Ranking nanobody variants against a Nocardia fibronectin type III domain-containing protein

The target was a fibronectin type III domain-containing protein from Nocardia.

Target sequence: MRERAVAALRVTVAVTGRDTAEITWSPAGDARVKFEYARIFLVPLGTDATRRYLELVDGRRTAAVLRLPALPDGDYAIEVDAYGSASWGDGRLDGRGRSAAFTLGDRG

Starting nanobody, numbered sequentially rather than by an antibody scheme: QLQLVESGGGLVQAGGSMRLSCAASGTLNSQITGWHRQAPGKQRELVAKIILELTSYDDSVKGRFTISRDNTKNTVYLQMNSLKVEDTAVYYCAAEDVPNDLTLYWGQGTQVTVSS

In silico complex, binder last:
Amino acid sequence: MRERAVAALRVTVAVTGRDTAEITWSPAGDARVKFEYARIFLVPLGTDATRRYLELVDGRRTAAVLRLPALPDGDYAIEVDAYGSASWGDGRLDGRGRSAAFTLGDRG
Amino acid sequence: QLQLVESGGGLVQAGGSMRLSCAASGTLNSQITGWHRQAPGKQRELVAKIILELTSYDDSVKGRFTISRDNTKNTVYLQMNSLKVEDTAVYYCAAEDVPNDLTLYWGQGTQVTVSS
Repeated sequence: MRERAVAALRVTVAVTGRDTAEITWSPAGDARVKFEYARIFLVPLGTDATRRYLELVDGRRTAAVLRLPALPDGDYAIEVDAYGSASWGDGRLDGRGRSAAFTLGDRG
Repeated sequence: QLQLVESGGGLVQAGGSMRLSCAASGTLNSQITGWHRQAPGKQRELVAKIILELTSYDDSVKGRFTISRDNTKNTVYLQMNSLKVEDTAVYYCAAEDVPNDLTLYWGQGTQVTVSS
């Protein structure tokens, strides 16, 4: 059965206060990878790691500034799923990356 | 579950126009939506799609078909002008529902028949 390779994305996040995430993403090392759209998720890191959908973005972008929802203290990551022109209709993921963890809460 | 219902198909003479509608049971404004078609004996093919505010079209319909969305009615339209016999097909509305699932939802289809 034929399986497409999912491109690794380098994802960064910087959180300001508790409510603003500055996110970037790019393909690792291959500037020819084109995406049509991307979805951005918040991933709680812990025993219940169900990710939470945040935003749909134009896939030609490589950065977004998003308002985060009210969240409990804890560790989180940003995950980006990116899709090419052939992905829509087939439901295939063409790129994915996850940021380093960041912490919301006092004990920083 | 997102439900999609197409309407507006029928019989039309070549050179004519027709508008298809796709009513959704849920909010479409954050989703990717579009139209596919399947002619007899052929595979289903993408005709037009909207991603956010960006539209794109198969080359065979560029300049003749226009996709649009009315978010207040949760409805996507396909305006088809200058119809050709080769546009004859069942037209399906499709939407990608989120979040953690790549599931594509389909309507039941509406027949468009273009006679010469």

All structures and outcomes described here were computed predictions, and none was measured in an experiment.

The first mutant carried L104T in CDR3, where the leucine had rested against the target's Trp88 and Gly89. It was predicted to bind more tightly and became the parent sequence. Threonine only grazed those residues, but the binder's Val98 gained a backbone hydrogen bond to target Arg39 and contact with target Leu56. The binder's Glu96 traded its salt bridge with Arg39 for a hydrogen bond to the Gly89 backbone. A smaller side chain may have let CDR3 settle differently.

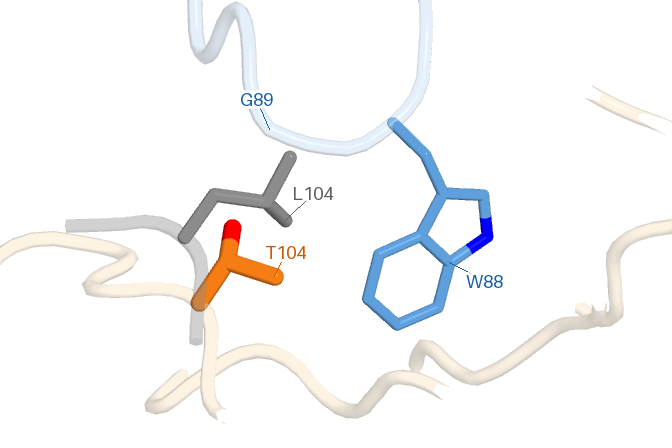
L104T beside target Trp88 and Gly89, with the old side chain in gray, the new one in orange and target residues in blue. The close-ups each come from a single predicted structure, whose polar contacts are dashed; some don't hold up in repeat predictions, and the text doesn't count them.

The next mutant combined G34K, L54W and N100Y. On the target, the glycine had brushed Trp88, the leucine had touched Asp58, and the asparagine had made a backbone hydrogen bond to Arg39. Predicted binding was far weaker, and the nanobody could not be placed reliably. Lysine may have crowded Trp88, but the three effects could not be separated.

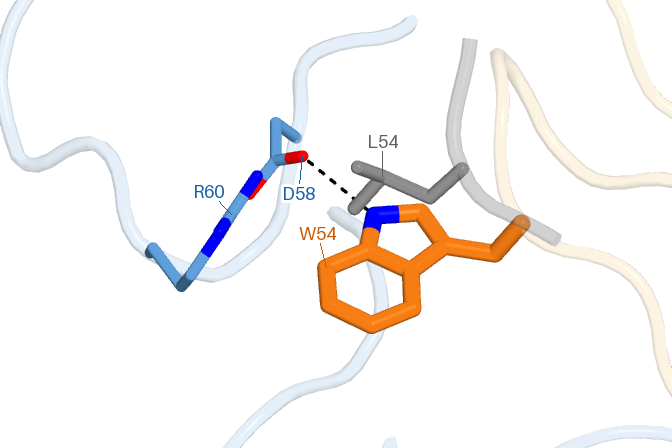
L54W with target Asp58 and Arg60.

T33R replaced a CDR1 threonine that had scarcely reached target Trp88. This mutant was predicted to bind more weakly. Arginine made no more contact, but the nanobody shifted. Its Glu96 left Gly89 for the target's Tyr37 and Arg39, and its Val98 lost both recently gained contacts, suggesting an indirect effect on CDR3.

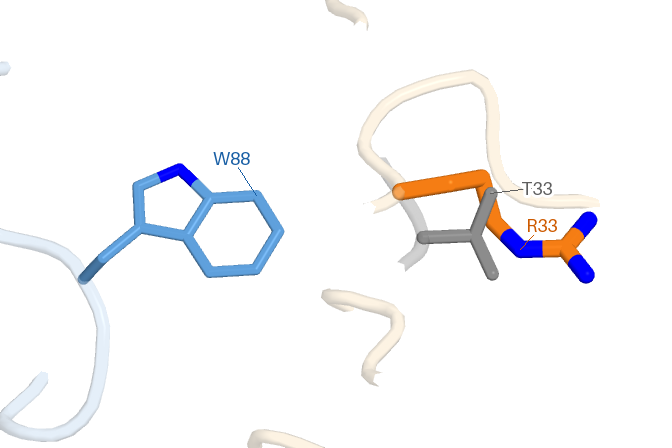
T33R with target Trp88.

T33A put a small residue at the same position on the fringe of target Trp88. Weaker binding was again predicted. Alanine remained marginal, while the Glu96 and Val98 contacts that the binder had gained with L104T disappeared. Thr33 perhaps supported that arrangement of CDR3 in this parent sequence.

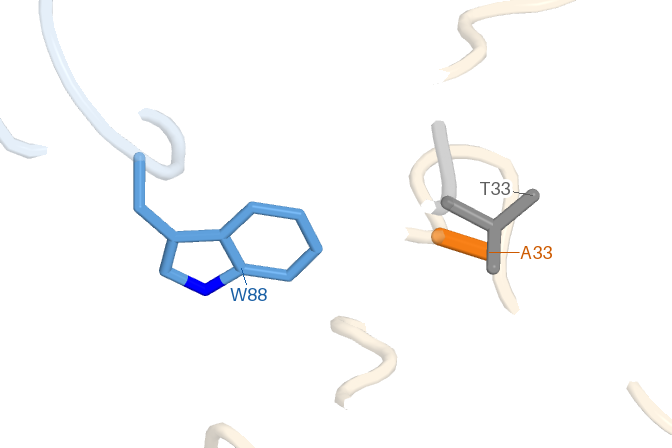
T33A with target Trp88.

P99F changed a CDR3 proline that had lain against target Tyr53. The mutant was predicted to bind far more weakly, and no dependable complex emerged. Proline restricts the backbone, so its removal may have unsettled the loop, or the phenylalanine ring may have been too large.

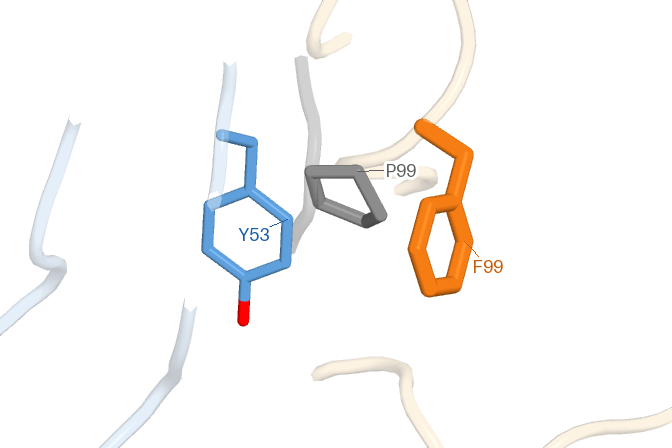
P99F with target Tyr53.

E96L replaced the CDR3 glutamate that had touched target Trp88 and hydrogen-bonded to the Gly89 backbone. The prediction was for tighter binding, and E96L joined L104T in the parent sequence. Leucine contacted the target's Trp88 and Asp90, and the binder's Thr104 gained a hydrogen bond to Trp88. A nonpolar side chain probably suited the indole ring, and it removed a negative charge near Asp90.

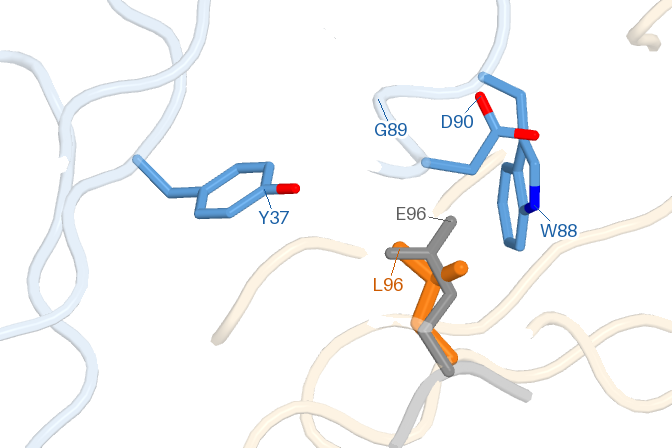
E96L with target Tyr37, Trp88, Gly89 and Asp90.

T33A was then made in the new parent sequence, whose threonine still only skimmed target Trp88. This time predicted binding was about the same. Alanine stayed peripheral, and the binder's Thr104 lost its hydrogen bond to Trp88. The earlier penalty may have depended on Glu96, a reminder that a substitution's effect can vary with its background.

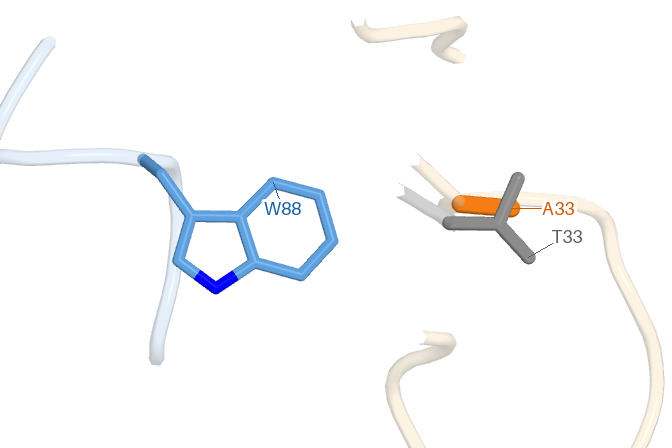
T33A in the Leu96 background, with target Trp88.

L54R altered a CDR2 leucine lying against the target's Asp58 and Arg60. The mutant was predicted to bind about as tightly as the parent sequence and was not kept. Arginine formed a salt bridge with Asp58 and a hydrogen bond to the backbone of target Glu36, while binder Lys49 bonded to the backbone of target Ala86. Repulsion from nearby Arg60 plausibly cancelled these gains.

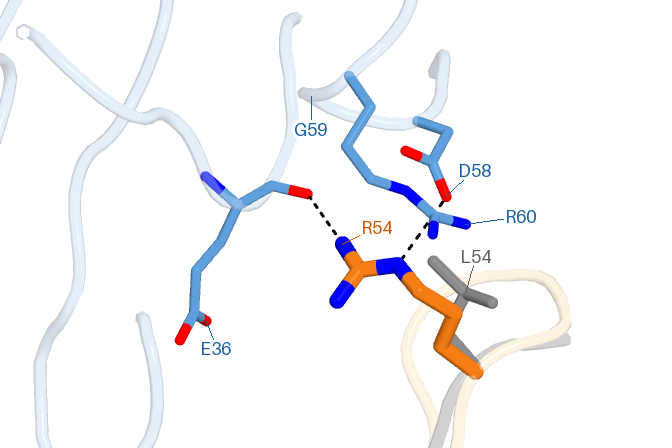
L54R with target Glu36, Asp58 and Arg60.

S30L changed a CDR1 serine with no consistent target contact. Predicted binding hardly moved, and the parent sequence stood. Leucine found no steady partner either, which probably explained the indifference.

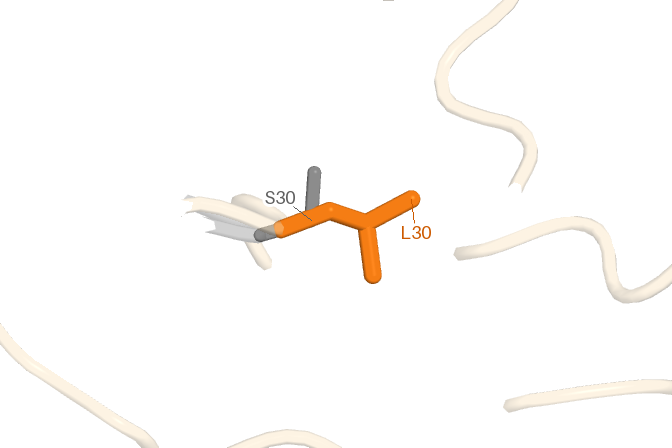
S30L, with no target residue close enough to draw.

A95Q, N100Q and L102Q came together in CDR3. The alanine had grazed target Trp88, the asparagine had made its backbone hydrogen bond to target Arg39, and the leucine had leaned on Arg39 and target Tyr83. Binding was predicted to be much weaker. In the binder, Gln95 remained marginal, Gln100 had no stable contact and Gln102 just reached target Asp90. Binder Ile51 and Leu96 also parted from target Glu36 and Asp90, respectively. Lost nonpolar packing may have contributed, although no substitution was isolated.

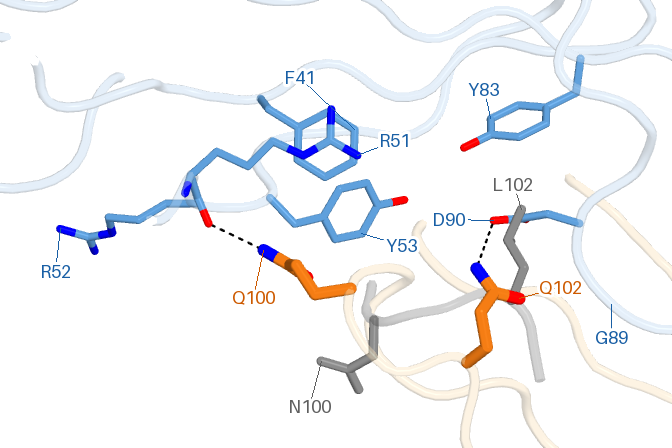
L102Q and N100Q with target residues including Tyr53, Tyr83 and Asp90.

L96W enlarged the CDR3 leucine that sat against the target's Trp88 and Asp90. This mutant was predicted to bind more weakly. The new ring met target Gly89 and Asp90 but no longer Trp88, which also lost contact with binder Ile32 and Ala94. Binder Asn100 lost its bond to target Arg39. Tryptophan seemed too bulky for a space that leucine fitted.

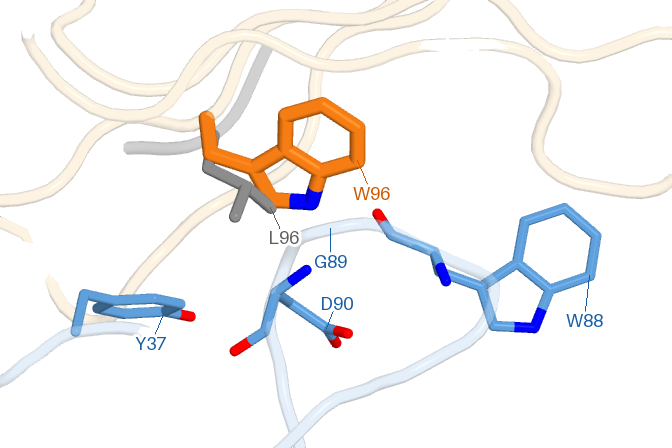
L96W with target Tyr37, Trp88, Gly89 and Asp90.

I32Y, K49Q and L96R changed one residue in each CDR, all of which had touched target Trp88. The isoleucine had also met the target's Tyr37 and Leu56, and the lysine had formed a salt bridge with its Glu36 and a hydrogen bond to its Ser87 backbone. Far weaker binding was predicted, with no trustworthy placement. Crowding, the missing salt bridge or a charge beside Trp88 could each have been responsible.

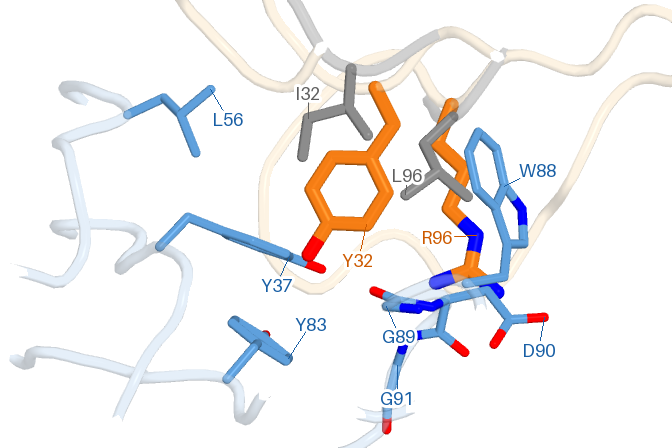
I32Y and L96R laid onto the parent sequence's pose, with target residues including Tyr37, Leu56 and Trp88.

S30L, Q31P and T33A were combined in CDR1. The serine had lacked a steady partner, the glutamine had rested on target Leu56, and the threonine had brushed target Trp88. The mutant was predicted to bind more tightly, so all three entered the parent sequence. The contacts did not explain this, as each new residue behaved like the old one and binder Leu96 lost contact with target Asp90. S30L and T33A had each been neutral in this background, so stiffening of the loop by proline was plausible, but Q31P was never tested alone.

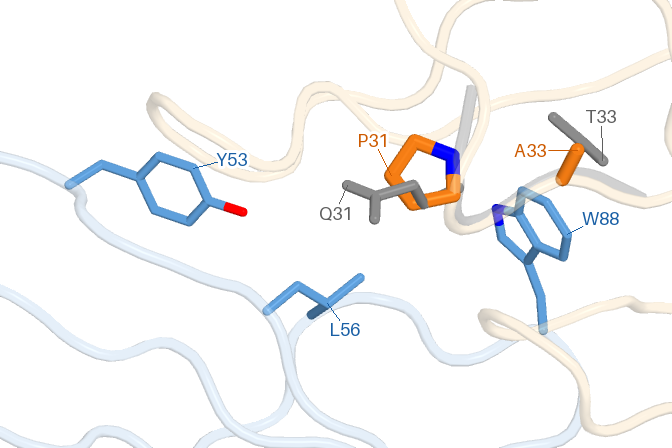
Q31P and T33A with target Tyr53, Leu56 and Trp88.

A94D, D101L and L102Y followed in CDR3. On the target, the alanine had contacted Trp88, the aspartate had skimmed Arg39, and the leucine had nestled among Tyr37, Arg39, Tyr83 and Gly91. This combination was predicted to bind far more weakly. Binder Leu101 took over much of that patch, leaving Tyr102 without a stable contact. Binder Asp94 and His36 hydrogen-bonded to Trp88, while Thr104 left it for the backbone of target Gly89. Burying a carboxylate or rearranging the loop may have cost more than the new bonds returned.

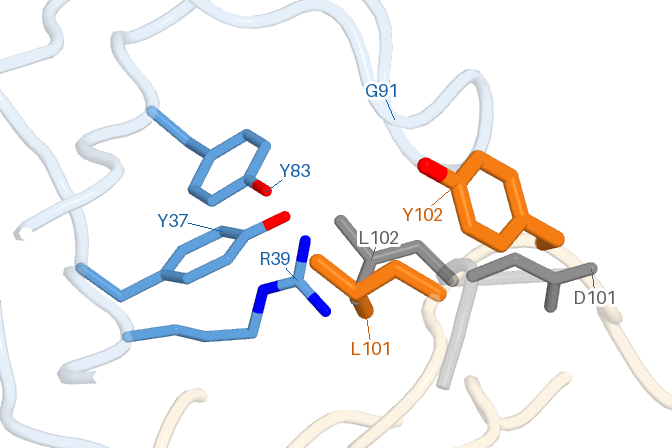
L102Y and D101L with target Tyr37, Arg39, Tyr83 and Gly91.

L54R was repeated in the updated parent sequence, where the leucine still touched target Asp58 and Arg60. Predicted binding was again essentially unchanged, and leucine stayed. Arginine bonded to Asp58 and the target's Glu36 backbone but lay against Arg60, suggesting the same balance of attraction and repulsion.

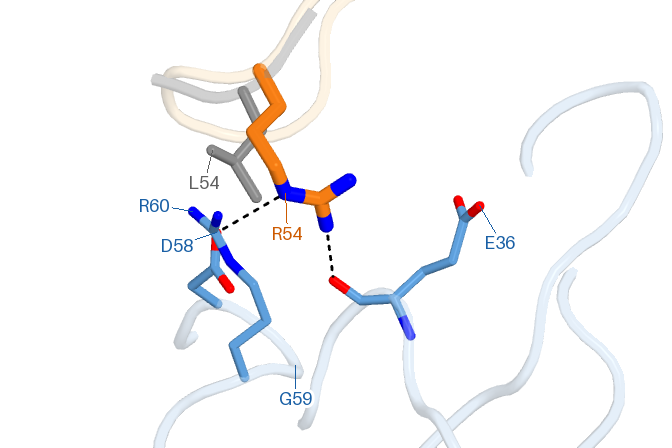
L54R in the updated background, with target Glu36, Asp58 and Arg60.

V98E replaced a CDR3 valine that had contacted the target's Arg39, Tyr53 and Leu56. The mutant was expected to bind more weakly. Glutamate kept the backbone hydrogen bond to Arg39 and still met Tyr53 and Leu56, but lost the packing against Arg39 without forming a salt bridge. Binder Thr104 switched its hydrogen bond from target Trp88 to the Gly89 backbone. This largely nonpolar spot probably accommodated a charge poorly, despite the neighboring arginine.

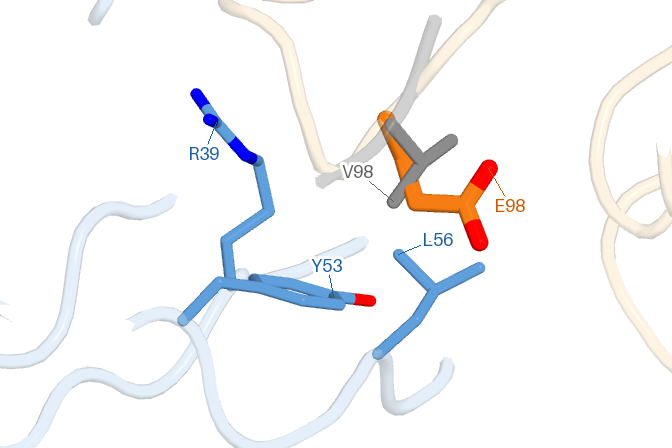
V98E with target Arg39, Tyr53 and Leu56.

L54Y put an aromatic ring in place of the leucine beside target Asp58 and Arg60. Predicted binding weakened. Tyrosine retained only Asp58, and binder Thr104 lost its hydrogen bond to target Trp88. A rigid ring may have fitted here less readily than leucine or flexible arginine.

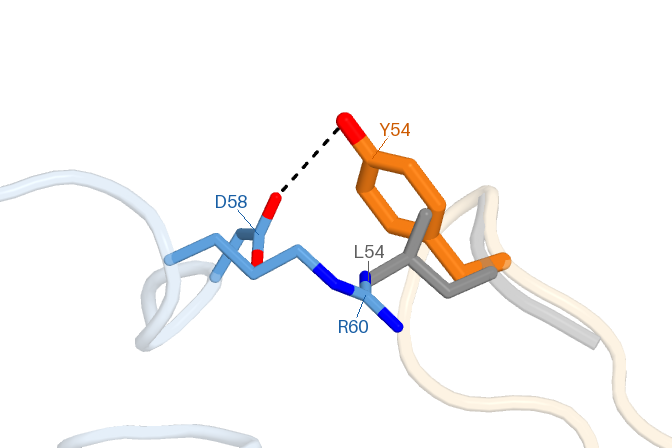
L54Y with target Asp58 and Arg60.

G34E added a side chain to the CDR1 glycine at the edge of target Trp88. The mutant was predicted to bind more weakly. Glutamate found no steady partner and the nanobody shifted, so that Trp88 left the binder's His36, Lys49 and Ala94 and met its Ser56. Glycine had probably left room for the indole ring.

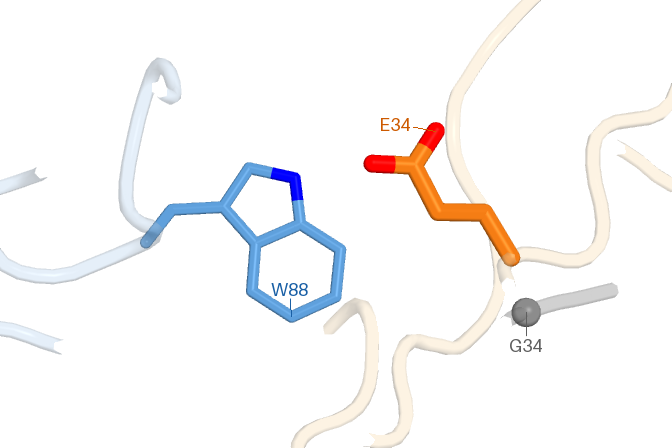
G34E with target Trp88.

The best design overall carried S30L, Q31P, T33A, E96L and L104T. It was predicted to bind far more tightly than the starting nanobody, with a confidently modelled interface.

Final sequence: QLQLVESGGGLVQAGGSMRLSCAASGTLNLPIAGWHRQAPGKQRELVAKIILELTSYDDSVKGRFTISRDNTKNTVYLQMNSLKVEDTAVYYCAALDVPNDLTTYWGQGTQVTVSS

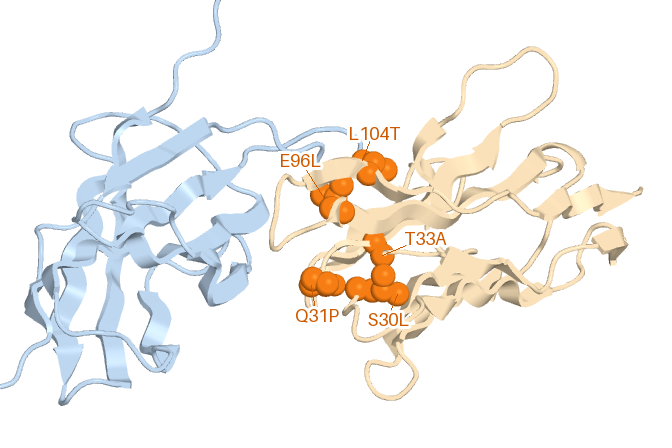
The final complex, with the target in pale blue, the binder in pale orange and side chains that differ from the start as orange spheres.

The predictions favored a binder that enclosed the target's loop residue Trp88 with His36, Leu46, Lys49, Ala94, Leu96 and Thr104. That meant a medium nonpolar side chain at 96, a small polar one at 104 and glycine at 34, with Lys49 also pairing with target Glu36. Against the target's strands, around Tyr37, Tyr53, Leu56 and Tyr83, they favored the binder's nonpolar Pro31, Ile32, Ile51, Leu52, Val98, Pro99 and Leu102, with backbone hydrogen bonds from Val98 and Asn100 to target Arg39, though several of these positions were never varied alone. Binder position 54 accepted leucine or arginine. The predictions disfavored aromatic rings at binder positions 54, 96 and 99, and glutamate at 34, 96 and 98.